Designing a minibinder against TrmO

The target is the bacterial tRNA (N6-threonylcarbamoyladenosine(37)-N6)-methyltransferase TrmO.

Target sequence: MRSGKARAESNPTTQPPNPLTIVFTPIGYVENDFDAPATPETIAATESRIVVAPEFVAGLTGLEAGQRVMVVFHFHLVQSYSLLQHPRGDRSRPRQGVFALHTPYRPNPIGVTVVDLLSVEGNVLRVRGLDALNGTPVLDIKLESANLLGK

Starting binder sequence: GISEEELKKMSKEELIKALDKLMDEHPELEDAYSNAMYFAGMYEESGDEEKLKEFLIELIMEFQKKIEKEEKQ

Predicted complex (target, then binder):
Amino acid sequence: MRSGKARAESNPTTQPPNPLTIVFTPIGYVENDFDAPATPETIAATESRIVVAPEFVAGLTGLEAGQRVMVVFHFHLVQSYSLLQHPRGDRSRPRQGVFALHTPYRPNPIGVTVVDLLSVEGNVLRVRGLDALNGTPVLDIKLESANLLGK
Amino acid sequence: GISEEELKKMSKEELIKALDKLMDEHPELEDAYSNAMYFAGMYEESGDEEKLKEFLIELIMEFQKKIEKEEKQ
């Protein structure tokens, strides 16, 4: 059935309440030269483009060069996770729960990075400091805030 | 700091431990270098241990240079 998922129960014409699965629609994707791992200094110095799908372009209204923006993206190449992991891969440290760590190897591998917005031209944002590989799906963009939930 | 020549003699496990120690001593740099460990995982999944070690060495060298600049201020 589904890979690694709990098995489905019976499937009558009337379905039970909504499943626990949620579906996000990417608003766009990343274009850059990162086809392979890069160091933090290289990432900080490199420009990326966020190419926004046409149906979402109106949502870019009000974004301007010089702002700092939070990019929410999917670590789409992550295929596994553990609920208990050694911090930073150091096996000499006791394991901790995945939610106490920043590892991308988690149930929902979402990345969140604040970047410098260099320009907005049509459906394309140029940014600096995005630590995402070429082709990474972008889920959301927000102006930087000191408290995301309190904005 | 550990020279590149010395780092090249270290095992994968020793390199990971060295990088972890640097992040532990300098938590202000941890987020940037933790995300780099995601990229290192891609080499591990492909089985390219030589590229994995080369990348870990590059990370450690870069980290040590940042520390040295901050300590001279």

Every structure described here, and every gain, loss or lack of change, is a computed estimate and not a measurement.

What happens when M23L replaces the binder's helix 2 methionine, which rests against the target's R88? Compared with the template, meaning the best design so far and here the starting binder, the result is a predicted loss. The complex cannot be modelled reliably, so the new contacts are unknown. Branched leucine may fit beside the arginine less easily than flexible methionine does.

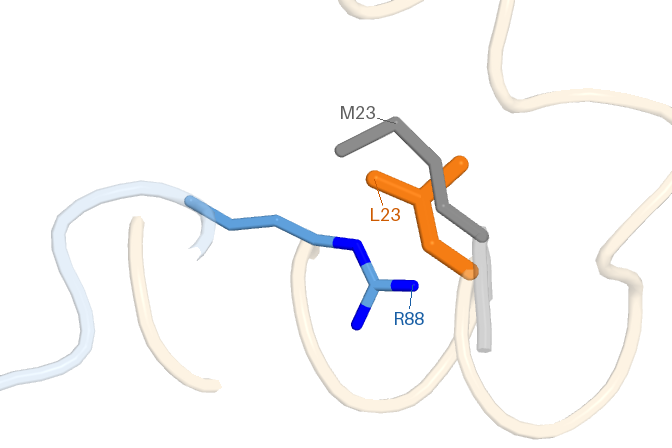
M23L beside the target's R88, with the old side chain in gray, the new one in orange and target residues in blue. The close-ups each come from a single predicted structure, whose polar contacts are dashed; a bond that most other predictions lack is treated as absent in the text.

How does the binder respond to E30A and E62L together? Its loop residue E30 forms a salt bridge with the target's R88, while E62 in helix 4 hydrogen-bonds to the target's T39 and the backbone of E41, close to that residue's negative charge. A large loss is predicted, with no dependable placement of the binder. Neither new side chain can make polar bonds, which may matter, but their effects cannot be separated.

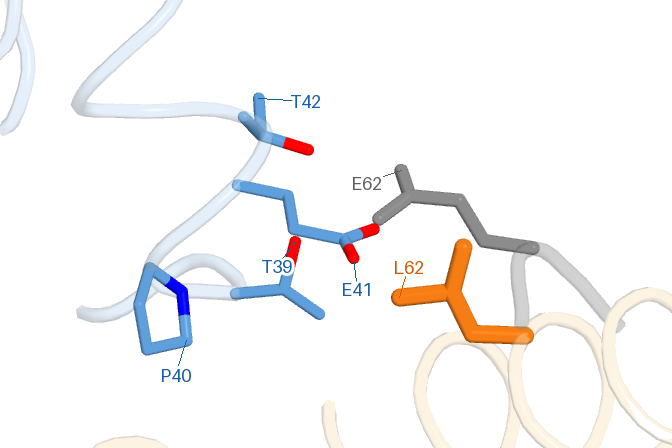
E62L with the target's T39, P40, E41 and T42.

What comes of changing two helix 3 methionines with M37E and M42I? The binder's M37 only grazes the target's R88, and M42 lies against the target's L133. The pair brings a predicted gain and enters the template. E37 hydrogen-bonds to the target's T103 and touches P104, while I42 sits against the target's P37 and L77. The binder's Y38 also reaches L77, bonding to its backbone. Helix 3 seems better seated, though neither mutation can take the credit alone.

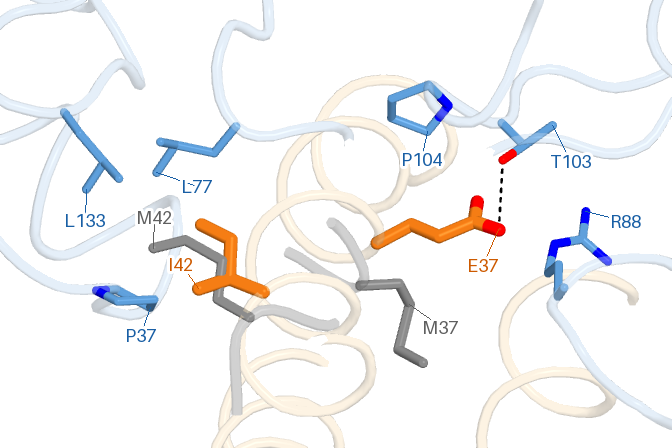
M37E and M42I with the target's P37, L77, R88, T103, P104 and L133.

Where do A32R and N35S lead? The binder's A32, in the loop before helix 3, has only faint contact with the target's P40. Its N35 touches the target's F75 and hydrogen-bonds to both the side chain and backbone of D131. This is a predicted gain, and both mutations are carried forward. R32 stretches past the target's P40, forms salt bridges with E41 and D131, and bonds to the backbone of G129. S35 preserves the bonds to D131. A long, positive side chain plausibly suits this acidic patch, although the trial does not isolate it.

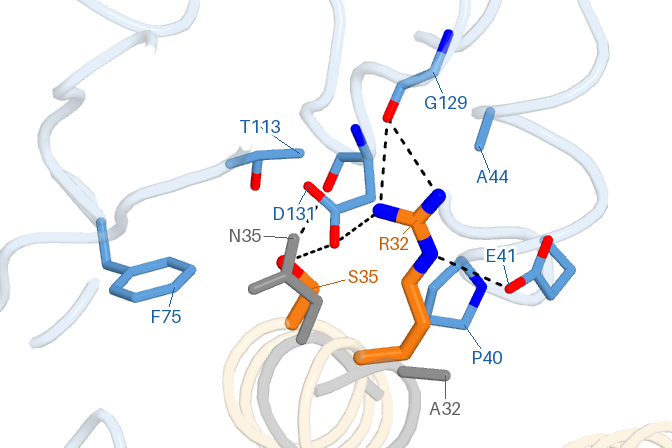
A32R and N35S among the target's P40, E41, F75, G129 and D131.

What do A36G and F39Q do in helix 3? The binder's A36 touches the target's P40, and F39 nestles among the target's P37, P40, I43 and L133. The prediction is a loss. G36 hardly reaches the proline, and Q39 keeps only the target's P37 and L133. Both mutations take nonpolar surface away from a hydrophobic patch, and glycine tends to loosen a helix, so either could be responsible.

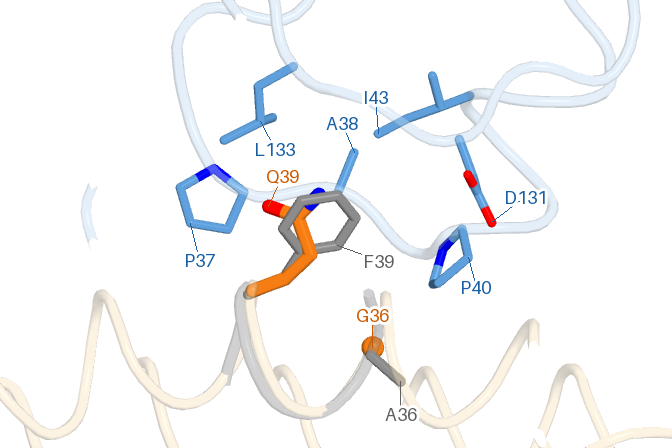
A36G and F39Q with the target's P37, P40, I43 and L133.

What is the effect of E30I, at a binder glutamate that now pairs with the target's R88 and lies against H102? A gain is predicted, and I30 joins the template. The isoleucine merely brushes the target's R88, and the binder's R32 loses its salt bridge to the target's E41. The contacts do not explain the improvement. Perhaps a nonpolar, branched residue helps shape the binder's loop.

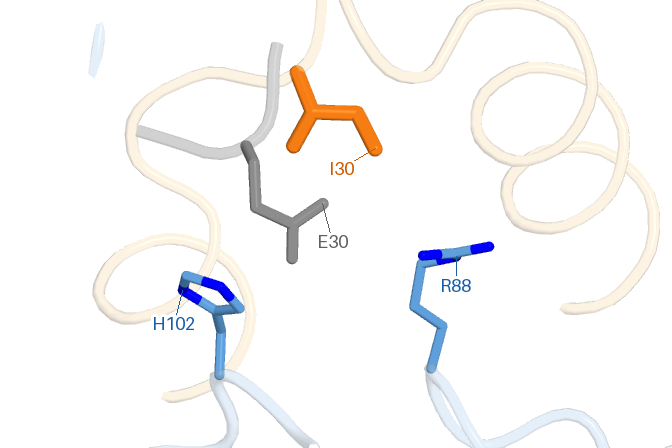
E30I near the target's R88 and H102.

How does M23L fare when combined with S34A? The binder's M23 still rests on the target's R88, and S34 in helix 3 touches the target's F75 and hydrogen-bonds to the backbone of H102. Together they give a large predicted loss. L23 stays against the arginine and A34 against the phenylalanine, but alanine has no hydroxyl to offer the target's backbone. That missing bond may account for part of the decline.

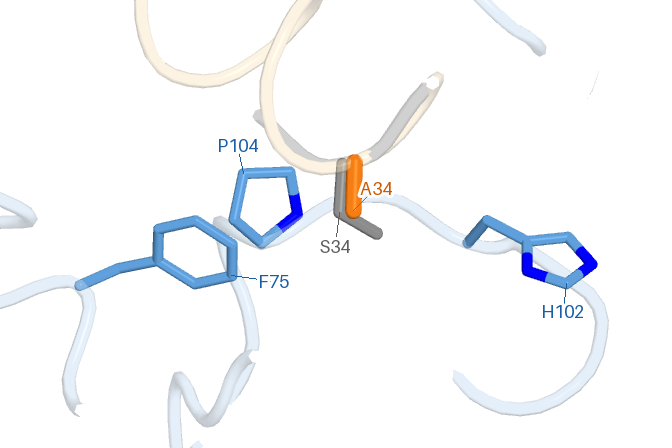
S34A with the target's F75, H102 and P104.

What follows from K17F and D20I in helix 2? The binder's K17 skims the target's D90 and S92. Its D20 forms salt bridges with the target's R88 and R93, but also sits close to the negative D90. The prediction is essentially unchanged, so the template stands. F17 finds no lasting contact, and I20 touches only the target's D90. Losing the attraction to the arginines may be offset by relief from the repulsion.

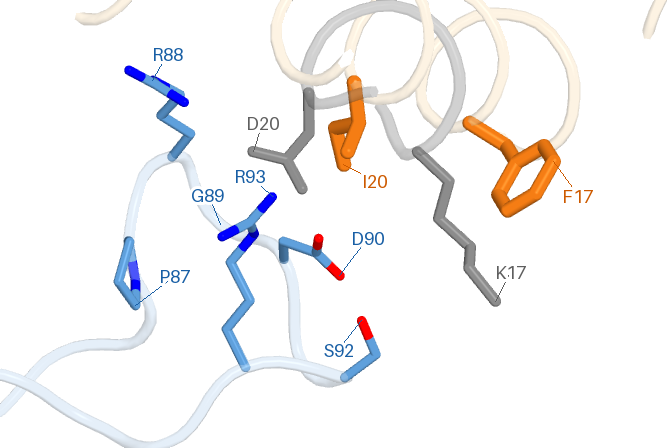
K17F and D20I beside the target's R88, D90, S92 and R93.

What does Y33W do at the start of helix 3, where the binder's tyrosine leans on the target's R88 and H102? It produces a predicted loss. Tryptophan touches the same residues, so the contacts offer no clear cause. Its larger ring may simply fit this space less comfortably.

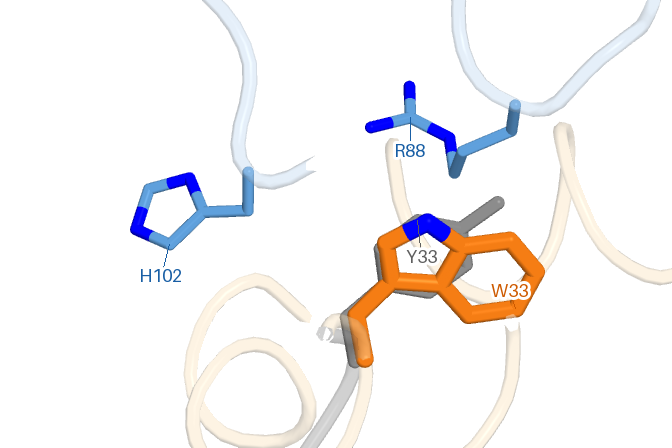
Y33W with the target's R88 and H102.

How do I42E and E45Q affect helix 3? The binder's I42 sits against the target's P37 and L77, while E45 makes only marginal contact with the target's L77 and Q79. The predicted loss is large, and the binder's position becomes too uncertain to read contacts from. One likely cause is the charge at binder position 42, since glutamate would have to shed water to lie against proline and leucine.

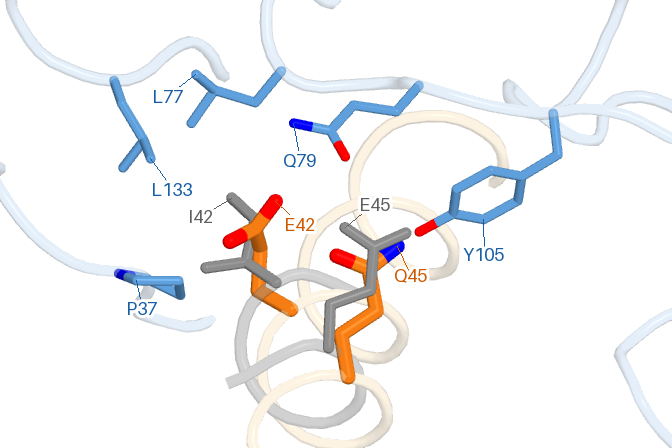
I42E and E45Q with the target's P37, L77, Q79 and L133.

What results from A36V together with E62A? The binder's A36 meets the target's P40, and E62 hydrogen-bonds to the target's T39 while lying near E41. The outcome is a large predicted loss. V36 still meets the proline, but A62 has no stable contact with the target. Both trials that remove E62 fare poorly, suggesting that its hydrogen bond matters. Each includes another mutation, however, and here valine could crowd the proline or strain the helix.

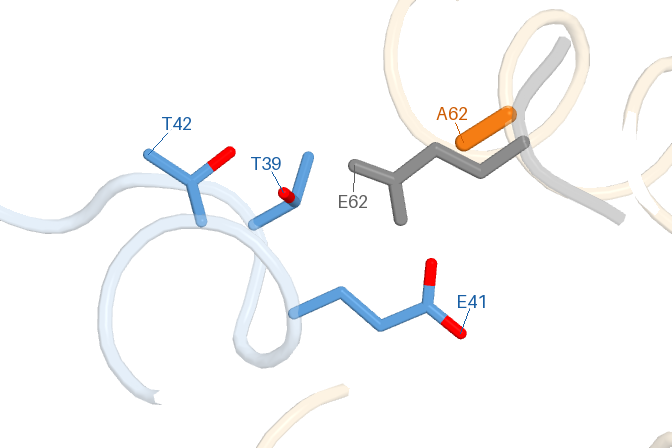
E62A with the target's T39, E41 and T42.

What happens with R32Y and E37M, the second of which restores a starting residue? The binder's R32 forms a salt bridge with the target's D131 and bonds to the backbone of G129. Its E37 hydrogen-bonds to the target's T103 and touches P104 and Y105. A large loss is predicted. Y32 keeps the bond to G129 and spreads onto the target's A44 and T113, but cannot form the salt bridge. M37 gives up the bond to T103, although its backbone bonds to the target's Y105. Added surface at position 32 apparently cannot make up for the lost polar pairings.

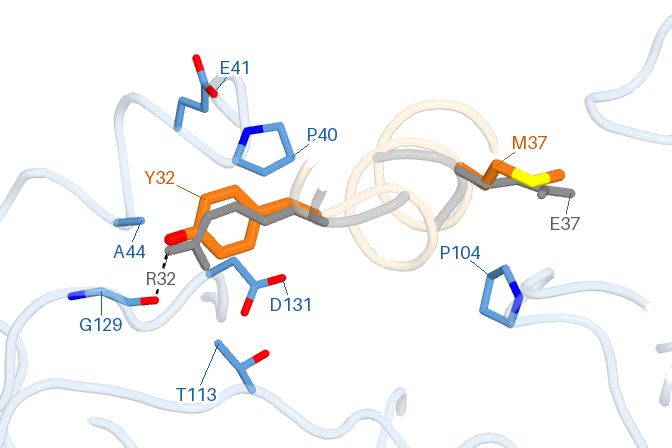
R32Y and E37M with the target's P40, A44, P104, T113, G129 and D131.

What about D20S alongside S35N, which brings back the original asparagine? The binder's D20 pairs with the target's R88 and R93, and S35 hydrogen-bonds to the target's D131. Neither a gain nor a loss is predicted, and the template is retained. S20 replaces the salt bridges with hydrogen bonds to the target's R88, D90 and R93, while N35 maintains the bonds to D131. Both positions seem tolerant, which hints that A32R supplied most of the earlier gain it shared with N35S.

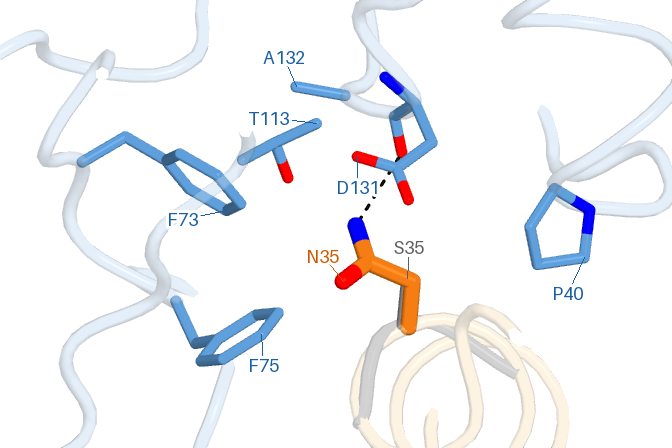
S35N with the target's P40, F75, T113 and D131.

What does E45Q do by itself, given the glutamate's faint contact with the target's L77 and Q79? The predicted effect is neutral, and the mutation is not kept. Q45 hydrogen-bonds to the backbone of both residues, but the binder's S35 and Y43 lose their bonds to the target's backbone at D131 and P37, so the changes may cancel. This result also points to I42E as the main cause of the large loss when the two were paired.

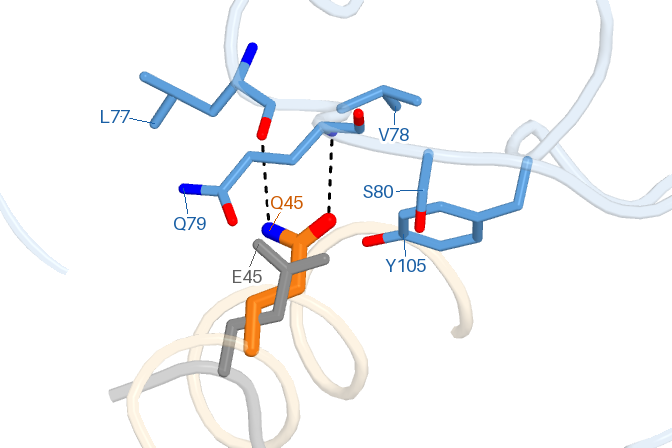
E45Q with the target's L77, V78, Q79 and S80.

How do two charge-preserving mutations, E45D and K66R, play out? The binder's E45 lies at the fringe of the target's L77 and Q79, and K66 in helix 4 forms a salt bridge with the target's E41. They lead to a predicted loss. The shorter D45 falls out of contact, R66 retains the salt bridge, and the binder's L59 leaves the target's T39. Aspartate's poorer fit in helices or a shift in helix 4 could be the cause.

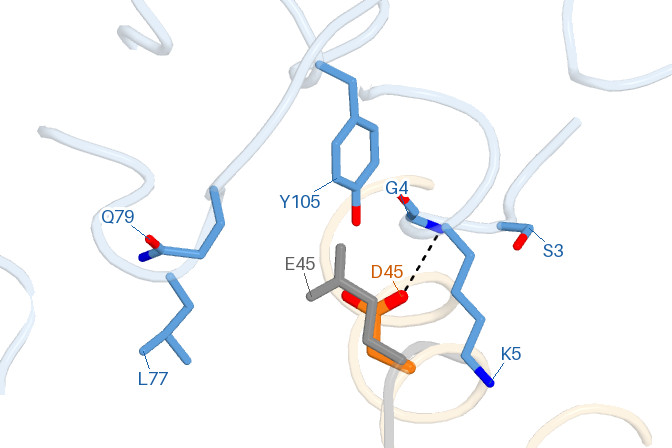
E45D with the target's L77, Q79 and Y105.

What does M23L do alone in the current template, where the methionine still lies against the target's R88? Again there is a predicted loss. L23 touches the same arginine, so the contacts give no explanation, but a preference for methionine's flexibility fits every trial at this position. The loss was larger with S34A included, which suggests that the binder's S34 makes its own contribution.

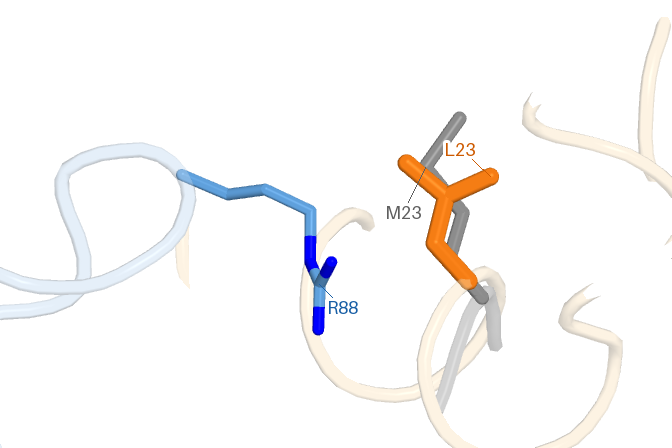
M23L beside the target's R88.

What is the effect of I30N, at a loop isoleucine that only brushes the target's R88? The computation gives a loss, even though N30 hydrogen-bonds to that arginine and touches the target's H102. Glutamate and asparagine both engage the target more directly than isoleucine, yet both fare worse. The benefit of I30 may therefore lie in its nonpolar character or its influence on the loop.

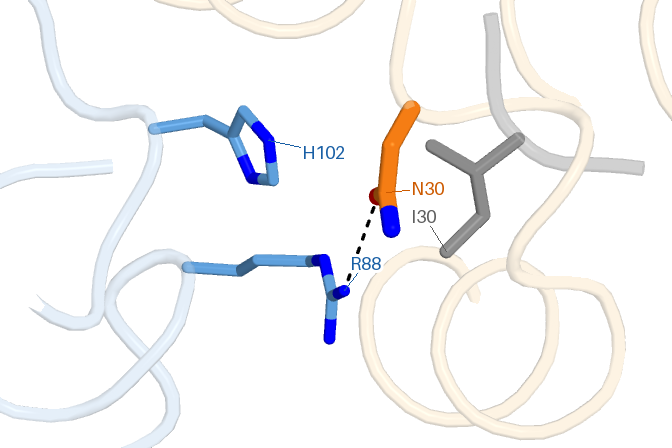
I30N near the target's R88 and H102.

The best design overall carries E30I, A32R, N35S, M37E and M42I. It shows a large predicted gain over the starting binder, and its interface is modelled with confidence.

Final binder sequence: GISEEELKKMSKEELIKALDKLMDEHPELIDRYSSAEYFAGIYEESGDEEKLKEFLIELIMEFQKKIEKEEKQ

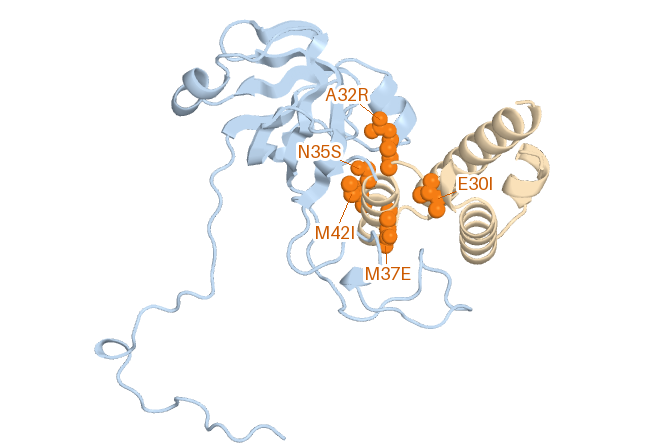
The whole final complex, with the target in pale blue, the binder in pale orange and the side chains that differ from the start as orange spheres.

The predictions favor a binder whose helix 3 covers the target's nonpolar patches. The binder's A36, F39 and I42 meet the surface formed by the target's P37, P40, I43, L77 and L133, while Y38, never mutated here, lies against the target's F75, L77, V78 and P104. Around that center they favor specific polar partners, though the evidence comes from paired mutations: arginine at binder position 32 for the target's D131, serine at 34 for the backbone of H102, glutamate at 37 for T103 and glutamate at 62 for T39. Either serine or asparagine at 35 can bond to the target's D131.

Near the target's R88, single mutations favor methionine over leucine at binder position 23, isoleucine over glutamate or asparagine at 30, and tyrosine over tryptophan at 33. Binder positions 17 and 20 appear more forgiving, and 45 accepts glutamate or glutamine. The predictions argue against a charge at 42, against weakening the nonpolar contacts at 36 and 39 together, and against removing the polar partners around them. An extra hydrogen bond or salt bridge does not by itself bring a predicted gain.